The target is UPF0235 protein TEU_07805.

Target sequence: MGAKFLKDTKDGALLLIYVQPKAKKNGIEGVDEWRGRLKVRIQAPPVEGKANREVVKFFSKMLGADVEIVGGETSREKTLLIRGLSAEEVRKKLGL

Starting antibody Fv, numbered sequentially along each of its chains, VH and VL: VH: QVQLQESGPGLVAPSQSLSITCTVSGFSLTDNSVNWVRQPPGKGLEWLGMIAYDGGTAYNSALKSRLSISKDNSKSQVFLKMNSLHTDDTARYYCARFNVGDPSYWGQGTTVTVSS VL: DIVLTQSPASLSASVGETVTITCRASGNIKGRLAWYQQKQGKSPQLLVYYADVLEDGVPSRFSGSGSGTQYSLKINSLQPDDFGSYYCQHLYSYPLTFGGGTKLEIK

The predicted pose of the binder on its target:
Amino acid sequence: MGAKFLKDTKDGALLLIYVQPKAKKNGIEGVDEWRGRLKVRIQAPPVEGKANREVVKFFSKMLGADVEIVGGETSREKTLLIRGLSAEEVRKKLGL
Amino acid sequence: QVQLQESGPGLVAPSQSLSITCTVSGFSLTDNSVNWVRQPPGKGLEWLGMIAYDGGTAYNSALKSRLSISKDNSKSQVFLKMNSLHTDDTARYYCARFNVGDPSYWGQGTTVTVSS
Amino acid sequence: DIVLTQSPASLSASVGETVTITCRASGNIKGRLAWYQQKQGKSPQLLVYYADVLEDGVPSRFSGSGSGTQYSLKINSLQPDDFGSYYCQHLYSYPLTFGGGTKLEIK
């Protein structure tokens, strides 16, 4: 029933994303059905630390929540923990 | 389909070097990290190391001096090299892609026997 | 390096029983723990990730729990297919170490 890229956990929700770095502007590009991930453009070079910090900042601001990368720090396929929100609450805030 | 397949030498003499190739399909090595894991006969899983999407590496601390991981993105191949082999390096060697939230993808593994 | 201590090392149980396997981390891994099942001669298969999230297709009789340094895998109402080896792994920091394993055998 819920989107494949969102999962409930005791700590909040897991949000599965695929990051395209070197964008002119941060933004959600759409759903990648094959990966089961939300495609995201990130205004940062593809250096692990810089893209990761920009991802956290972008989603923290958008969702009004504490965001942490909990998987894929060394991958374009990343998993975020969104604290204090359910998967459904996150889906609504993303406009999905 | 995401697939990983290992190719290795089978039998290797002690003190020599081991080279194993992991060929991947269904994803790009510029998108994902690849990990190496081994399992000696009848024993547990031991993480060996990884290569990140951008080429960075990390290694098992106990084996770091003997391990080297590299890749060729255009050929979709990841390489494991281990020097100074001992008989207790006998194991099934896997390449794998695992991440929080994804299915885990493992090769079939390749058995390497270190024996005279 | 974070060491995962998995217990018990082996366990005999009957079909229909409930068992619990534990994994203790030498440092806080903030829930970044996975559980795998491995059948003899096969590659490991993911059961649970992020401590308590069940992988798609895994029966609901499997559940994970825990936080900080203490984690558990519970298997309710054991089925014949559940016998095999179980491993925990943390994905918190390199090296991504595994627990020593638990062999679950039919009584």

All structures and effects here are computed, so each verdict rests on a prediction and none on an experiment.

What does VH S33R + VL D52P do to the starting design, our reference?

The mutant is expected to be a much weaker binder. In the reference, VH S33 in CDR-H1 hydrogen-bonds to target T74, and VL D52 in CDR-L2 to target T9. The mutant cannot be placed reliably. Arginine may crowd T74 and proline may distort its loop, but the effects cannot be separated.

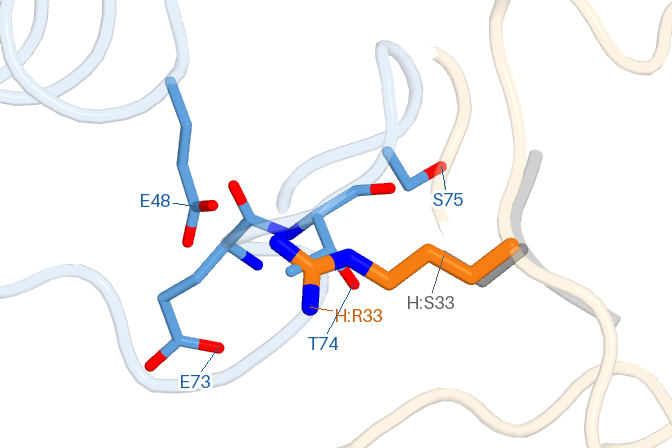
VH S33R, laid onto the reference pose near target E48, E73, T74 and S75, with the old side chain gray, the new one orange and target residues blue. In every panel, a dashed line is a polar contact in that particular model; only those that persist from model to model count as bonds in the text.

How does VL G31S fare?

Predicted affinity is about the same. The CDR-L1 glycine makes no lasting contact, whereas serine hydrogen-bonds to target K10. Neighbouring contacts shift, and VL Y50 leaves target L81, possibly offsetting the gain. The reference stays.

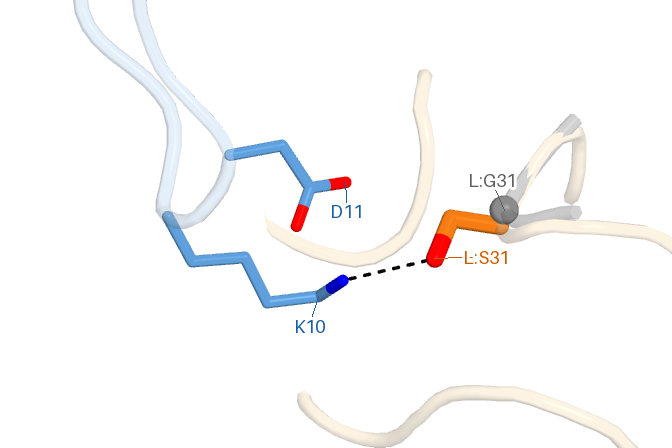
VL G31S beside target K10 and D11.

What happens with VH D31R?

This change is expected to reduce affinity sharply. VH D31 in CDR-H1 forms a salt bridge with target R35, hydrogen-bonds to Y18 and holds S75 and R76 through its backbone. No dependable pose emerges with arginine, which would probably repel R35.

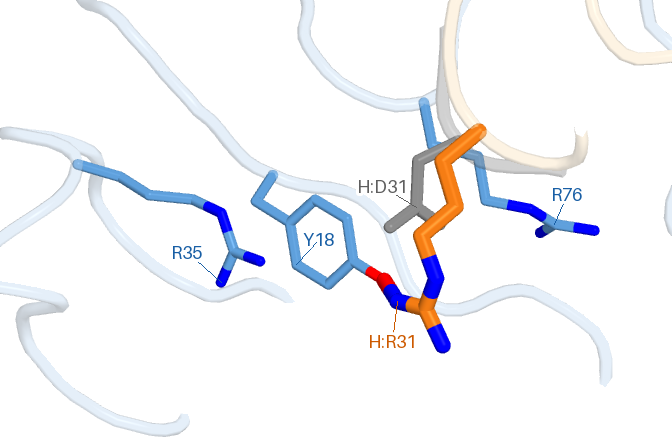
VH D31R with target Y18, R35 and R76.

What is the effect of VH G101L?

A far weaker binder is expected. This CDR-H3 glycine only grazes target L16 and T79, and the mutant's placement is uncertain. Leucine may lack room, or the loop may need a backbone shape that favors glycine.

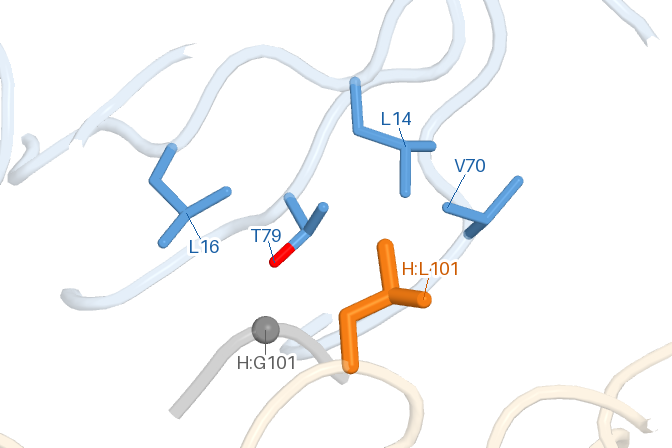
VH G101L near target L14, L16, V70 and T79.

How does VH A52S + VH V100L compare?

The pair is expected to reduce affinity greatly. VH A52 in CDR-H2 rests against target T74, while VH V100 in CDR-H3 fits against V70, G71 and T79. Added polarity at one site or bulk at the other could spoil the fit, but without a trustworthy pose neither can be blamed.

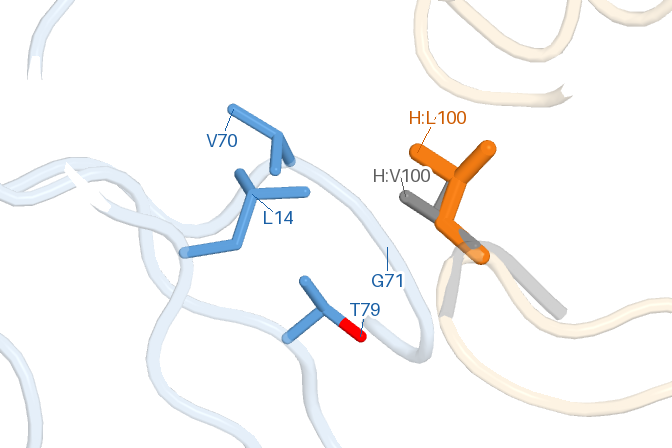
VH V100L with target L14, V70, G71 and T79.

What follows from VH Y53T + VL Y94F?

Affinity is expected to hold roughly steady. VH Y53 in CDR-H2 lies along target T74, S75 and R76, whereas threonine only brushes T74. In CDR-L3, phenylalanine lacks the hydroxyl that bonded VL Y94 to T74. VL R32 gains a salt bridge with target E68, though the contacts do not fully explain the tolerance. The reference is kept.

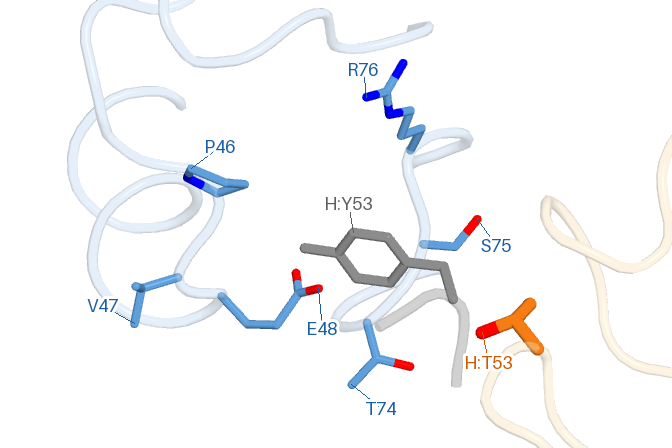
VH Y53T near target P46, T74, S75 and R76.

What does VL R32E do?

It is expected to make a much weaker binder. VL R32 in CDR-L1 leans on target V70, hydrogen-bonds to its backbone and pairs with E73. The mutant finds no convincing pose, plausibly because glutamate repels E73 and cannot donate that hydrogen bond.

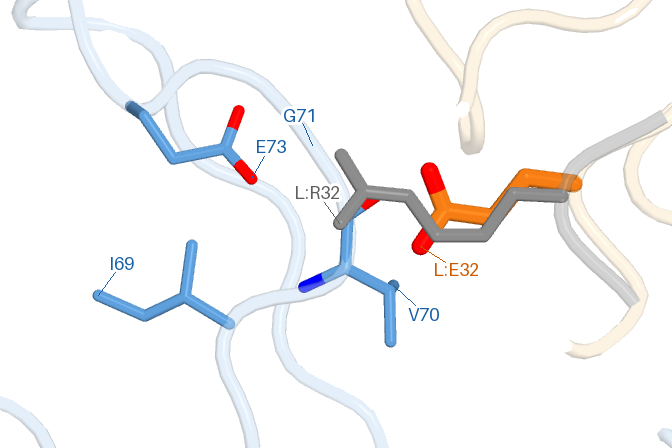
VL R32E with target I69, V70, G71 and E73.

How does VH N32Y + VH D102E fare?

A large drop in affinity is expected. VH N32 in CDR-H1 hydrogen-bonds to target S75 and touches E77. VH D102 in CDR-H3 pairs with target R37, close to the like-charged E77. Both replacements are larger and may crowd this polar patch, although the mutant's pose is too uncertain to tell.

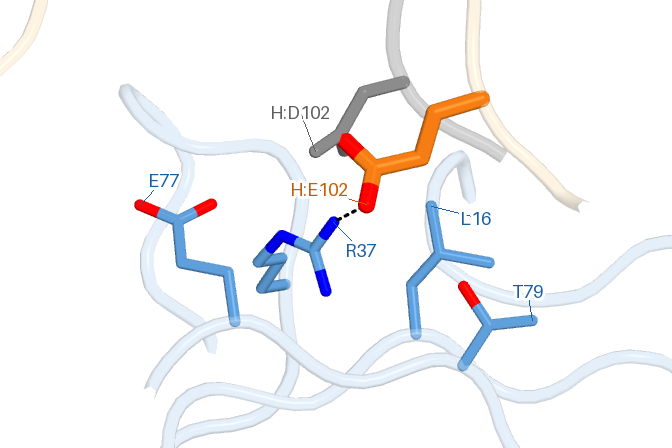
VH D102E near target L16, R37, E77 and T79.

What happens with VL R32N?

This change is expected to enhance affinity, and the mutant becomes the reference. Asparagine keeps the hydrogen bond to the backbone of target V70 but gives up arginine's packing there and its salt bridge with E73. A neutral donor seems sufficient, though the contacts do not explain the improvement.

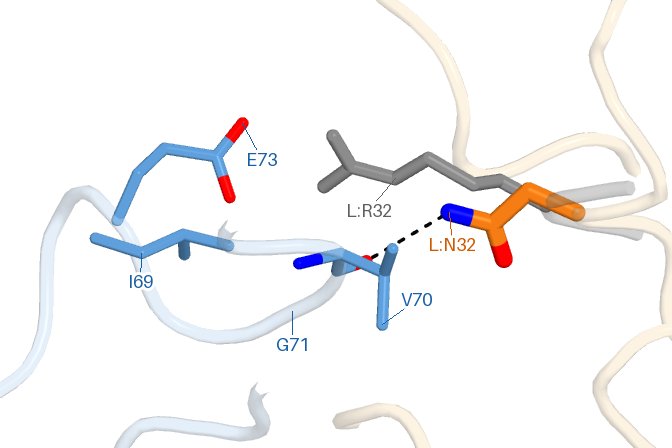
VL R32N with target I69, V70, G71 and E73.

What is the effect of VH S33E + VL G31S?

The mutant is expected to be a stronger binder, and both changes are carried forward. VH E33 hydrogen-bonds to target T74, though without serine's bond to its backbone, and VL S31 adds a bond to target K10. VL G31S alone made little difference earlier, which hints at a role for the glutamate, but the background has since changed.

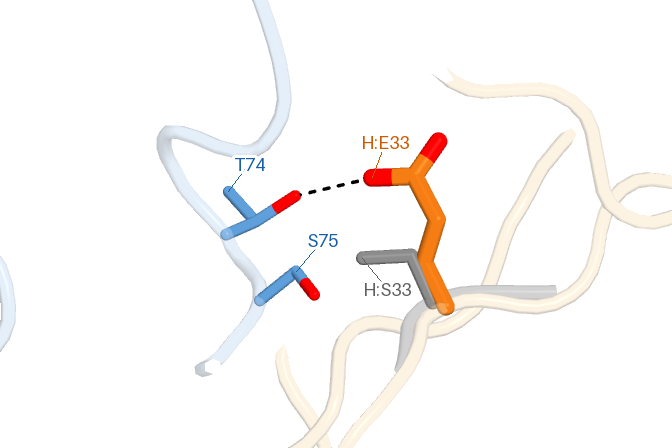
VH S33E beside target T74 and S75.

How does VH D31P + VL D52W compare?

It is expected to be a far weaker binder. Proline loses the aspartate's hold on target Y18, R35, S75 and R76. VL W52 spreads over target T9, K10 and D11, where aspartate touched only K10, but VL S31 loses its bond to K10. Dismantling the network around VH D31 is a likely cost, though it is not isolated here.

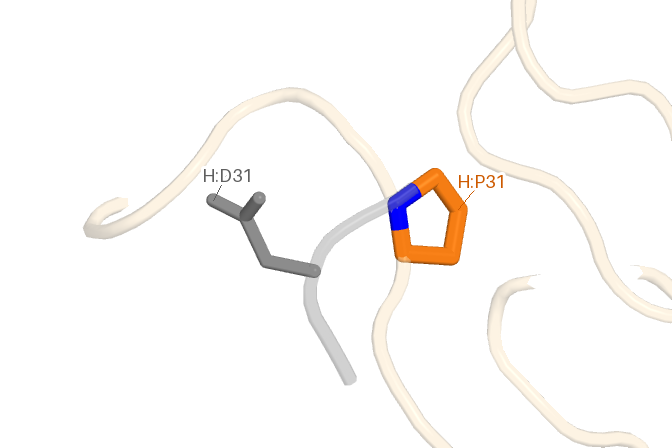
VH D31P, with the earlier binder laid onto the new pose and no target residue near enough to draw.

What follows from VL Y50F + VL Y94D?

Little change in affinity is expected, and the reference stands. VL F50 in CDR-L2 loses tyrosine's hydrogen bond to target D11 but still covers T9, V70 and L81 and now meets L14. VL S31 picks up a bond to D11. VL D94 loses tyrosine's bond to target T74, which again appears dispensable.

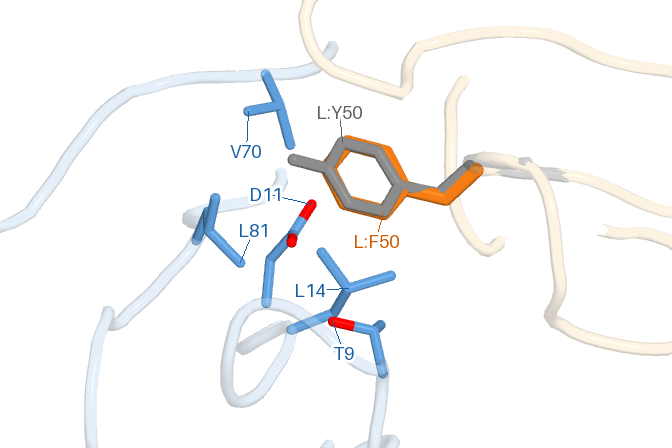
VL Y50F among target T9, D11, L14, V70 and L81.

What does VL N32R + VL D52E do?

Together they are expected to enhance affinity, giving a new reference. The restored VL R32 regains its packing against target V70 and its salt bridge with E73. VL E52, longer than aspartate, touches target T9 as well as K10 and hydrogen-bonds to the K10 backbone. Since asparagine previously outdid arginine, the glutamate may be responsible, but it is not tested alone.

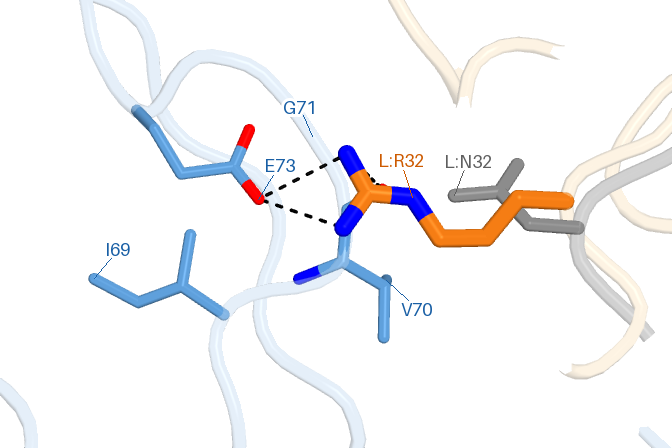
VL N32R with target I69, V70, G71 and E73.

How does VH N32L + VL E52R fare?

The mutant is expected to be a much weaker binder. VH L32 touches target E77 but cannot make asparagine's hydrogen bonds to S75 and E77. VL R52 loses the bond to the target K10 backbone and puts a positive charge beside that lysine. The neighbouring bonds from VL S31 and VL Y50 also disappear. Either change could contribute.

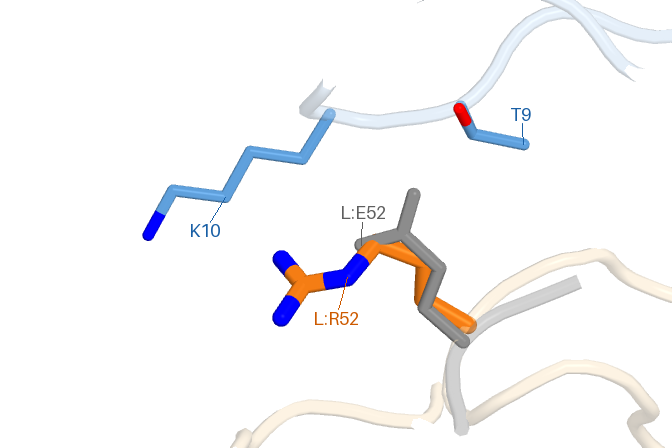
VL E52R beside target T9 and K10.

What happens with VH V100H + VL R32Y?

These changes are expected to reduce affinity substantially. VH H100 keeps contact with target V70 and the backbone bond to T79, but loses valine's fit against G71. VL Y32 still touches V70, yet trades arginine's bonds to the V70 backbone and E73 for bonds to E68 and the I69 backbone. One or both rings may suit this strand poorly.

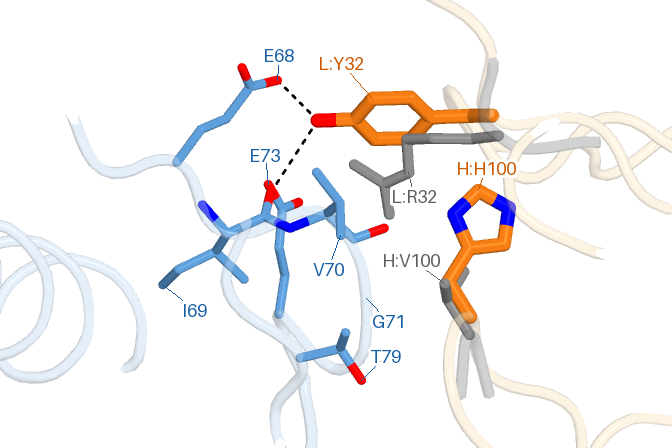
VH V100H + VL R32Y with target E68, I69, V70, G71, E73 and T79.

What is the effect of VH E33S + VL S31E?

A much weaker binder is expected. VH S33 keeps a hydrogen bond to target T74 and regains the one to its backbone. VL E31 loses serine's bond to target K10 and sits near the like-charged D11, which loses its bond to VL Y50. Repulsion is a plausible cause, but removing the VH glutamate may also matter.

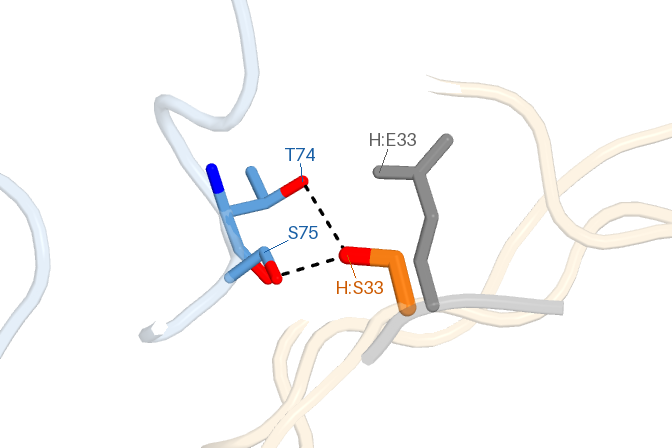
VH E33S beside target T74 and S75.

How does VH N99Y + VL R32Y compare?

This pair is expected to reduce affinity markedly. VH N99 in CDR-H3 hydrogen-bonds to the backbones of target G72 and E77, whereas tyrosine merely lies against G72 and S75. VL Y32 again turns toward target E68 and I69, abandoning E73. Lost polar anchoring could explain the result, with neither change singled out.

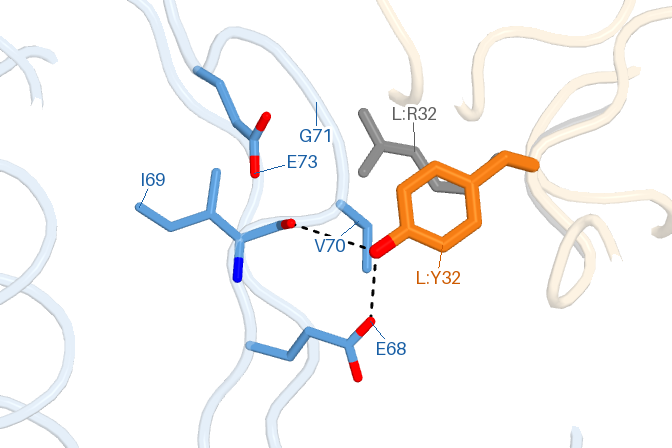
VL R32Y with target E68, I69, V70, G71 and E73.

The best design overall carries VH S33E + VL G31S + VL D52E. Its interface is modelled with confidence, and it is expected to be a much stronger binder than the starting design.

Final sequence: VH: QVQLQESGPGLVAPSQSLSITCTVSGFSLTDNEVNWVRQPPGKGLEWLGMIAYDGGTAYNSALKSRLSISKDNSKSQVFLKMNSLHTDDTARYYCARFNVGDPSYWGQGTTVTVSS VL: DIVLTQSPASLSASVGETVTITCRASGNIKSRLAWYQQKQGKSPQLLVYYAEVLEDGVPSRFSGSGSGTQYSLKINSLQPDDFGSYYCQHLYSYPLTFGGGTKLEIK

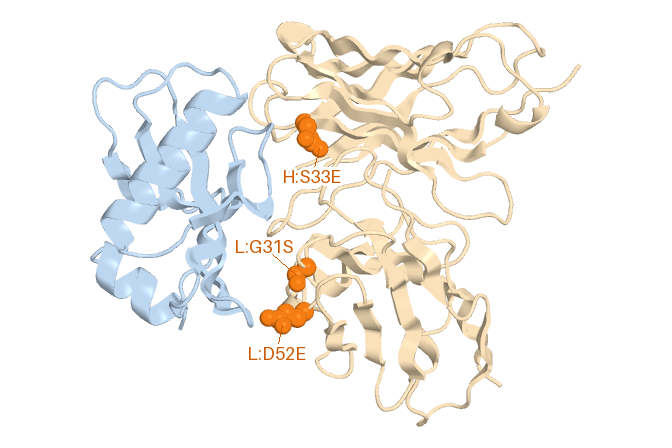
The final complex, with the target pale blue, the binder pale orange and side chains that differ from the start as orange spheres.

For this target, the predictions favor a polar grip on the stretch from G72 to E77. VH D31 supplies an acid for target R35 and Y18, VH N32 and VH N99 supply compact hydrogen-bonding amides, and VH E33 bonds to target T74. VH R97 and VH D102 complement target E77 and R37, respectively. Against target V70, G71 and T79, the preference is for compact VH V100 followed by VH G101.

On VL, the predictions favor arginine or asparagine at 32 to bond to the target V70 backbone, and an aromatic ring at 50 over target T9 and L14. Serine at VL 31 and glutamate at VL 52 suit target K10. VH 53 and VL 94 appear more forgiving.

The clearest things to avoid are charge reversal at VH 31 or VL 32 and bulk at VH 101. Evidence from paired changes also cautions against an acid at VL 31, arginine at VL 52 or VH 33, tyrosine at VL 32, and larger side chains at VH 32, 99 and 100.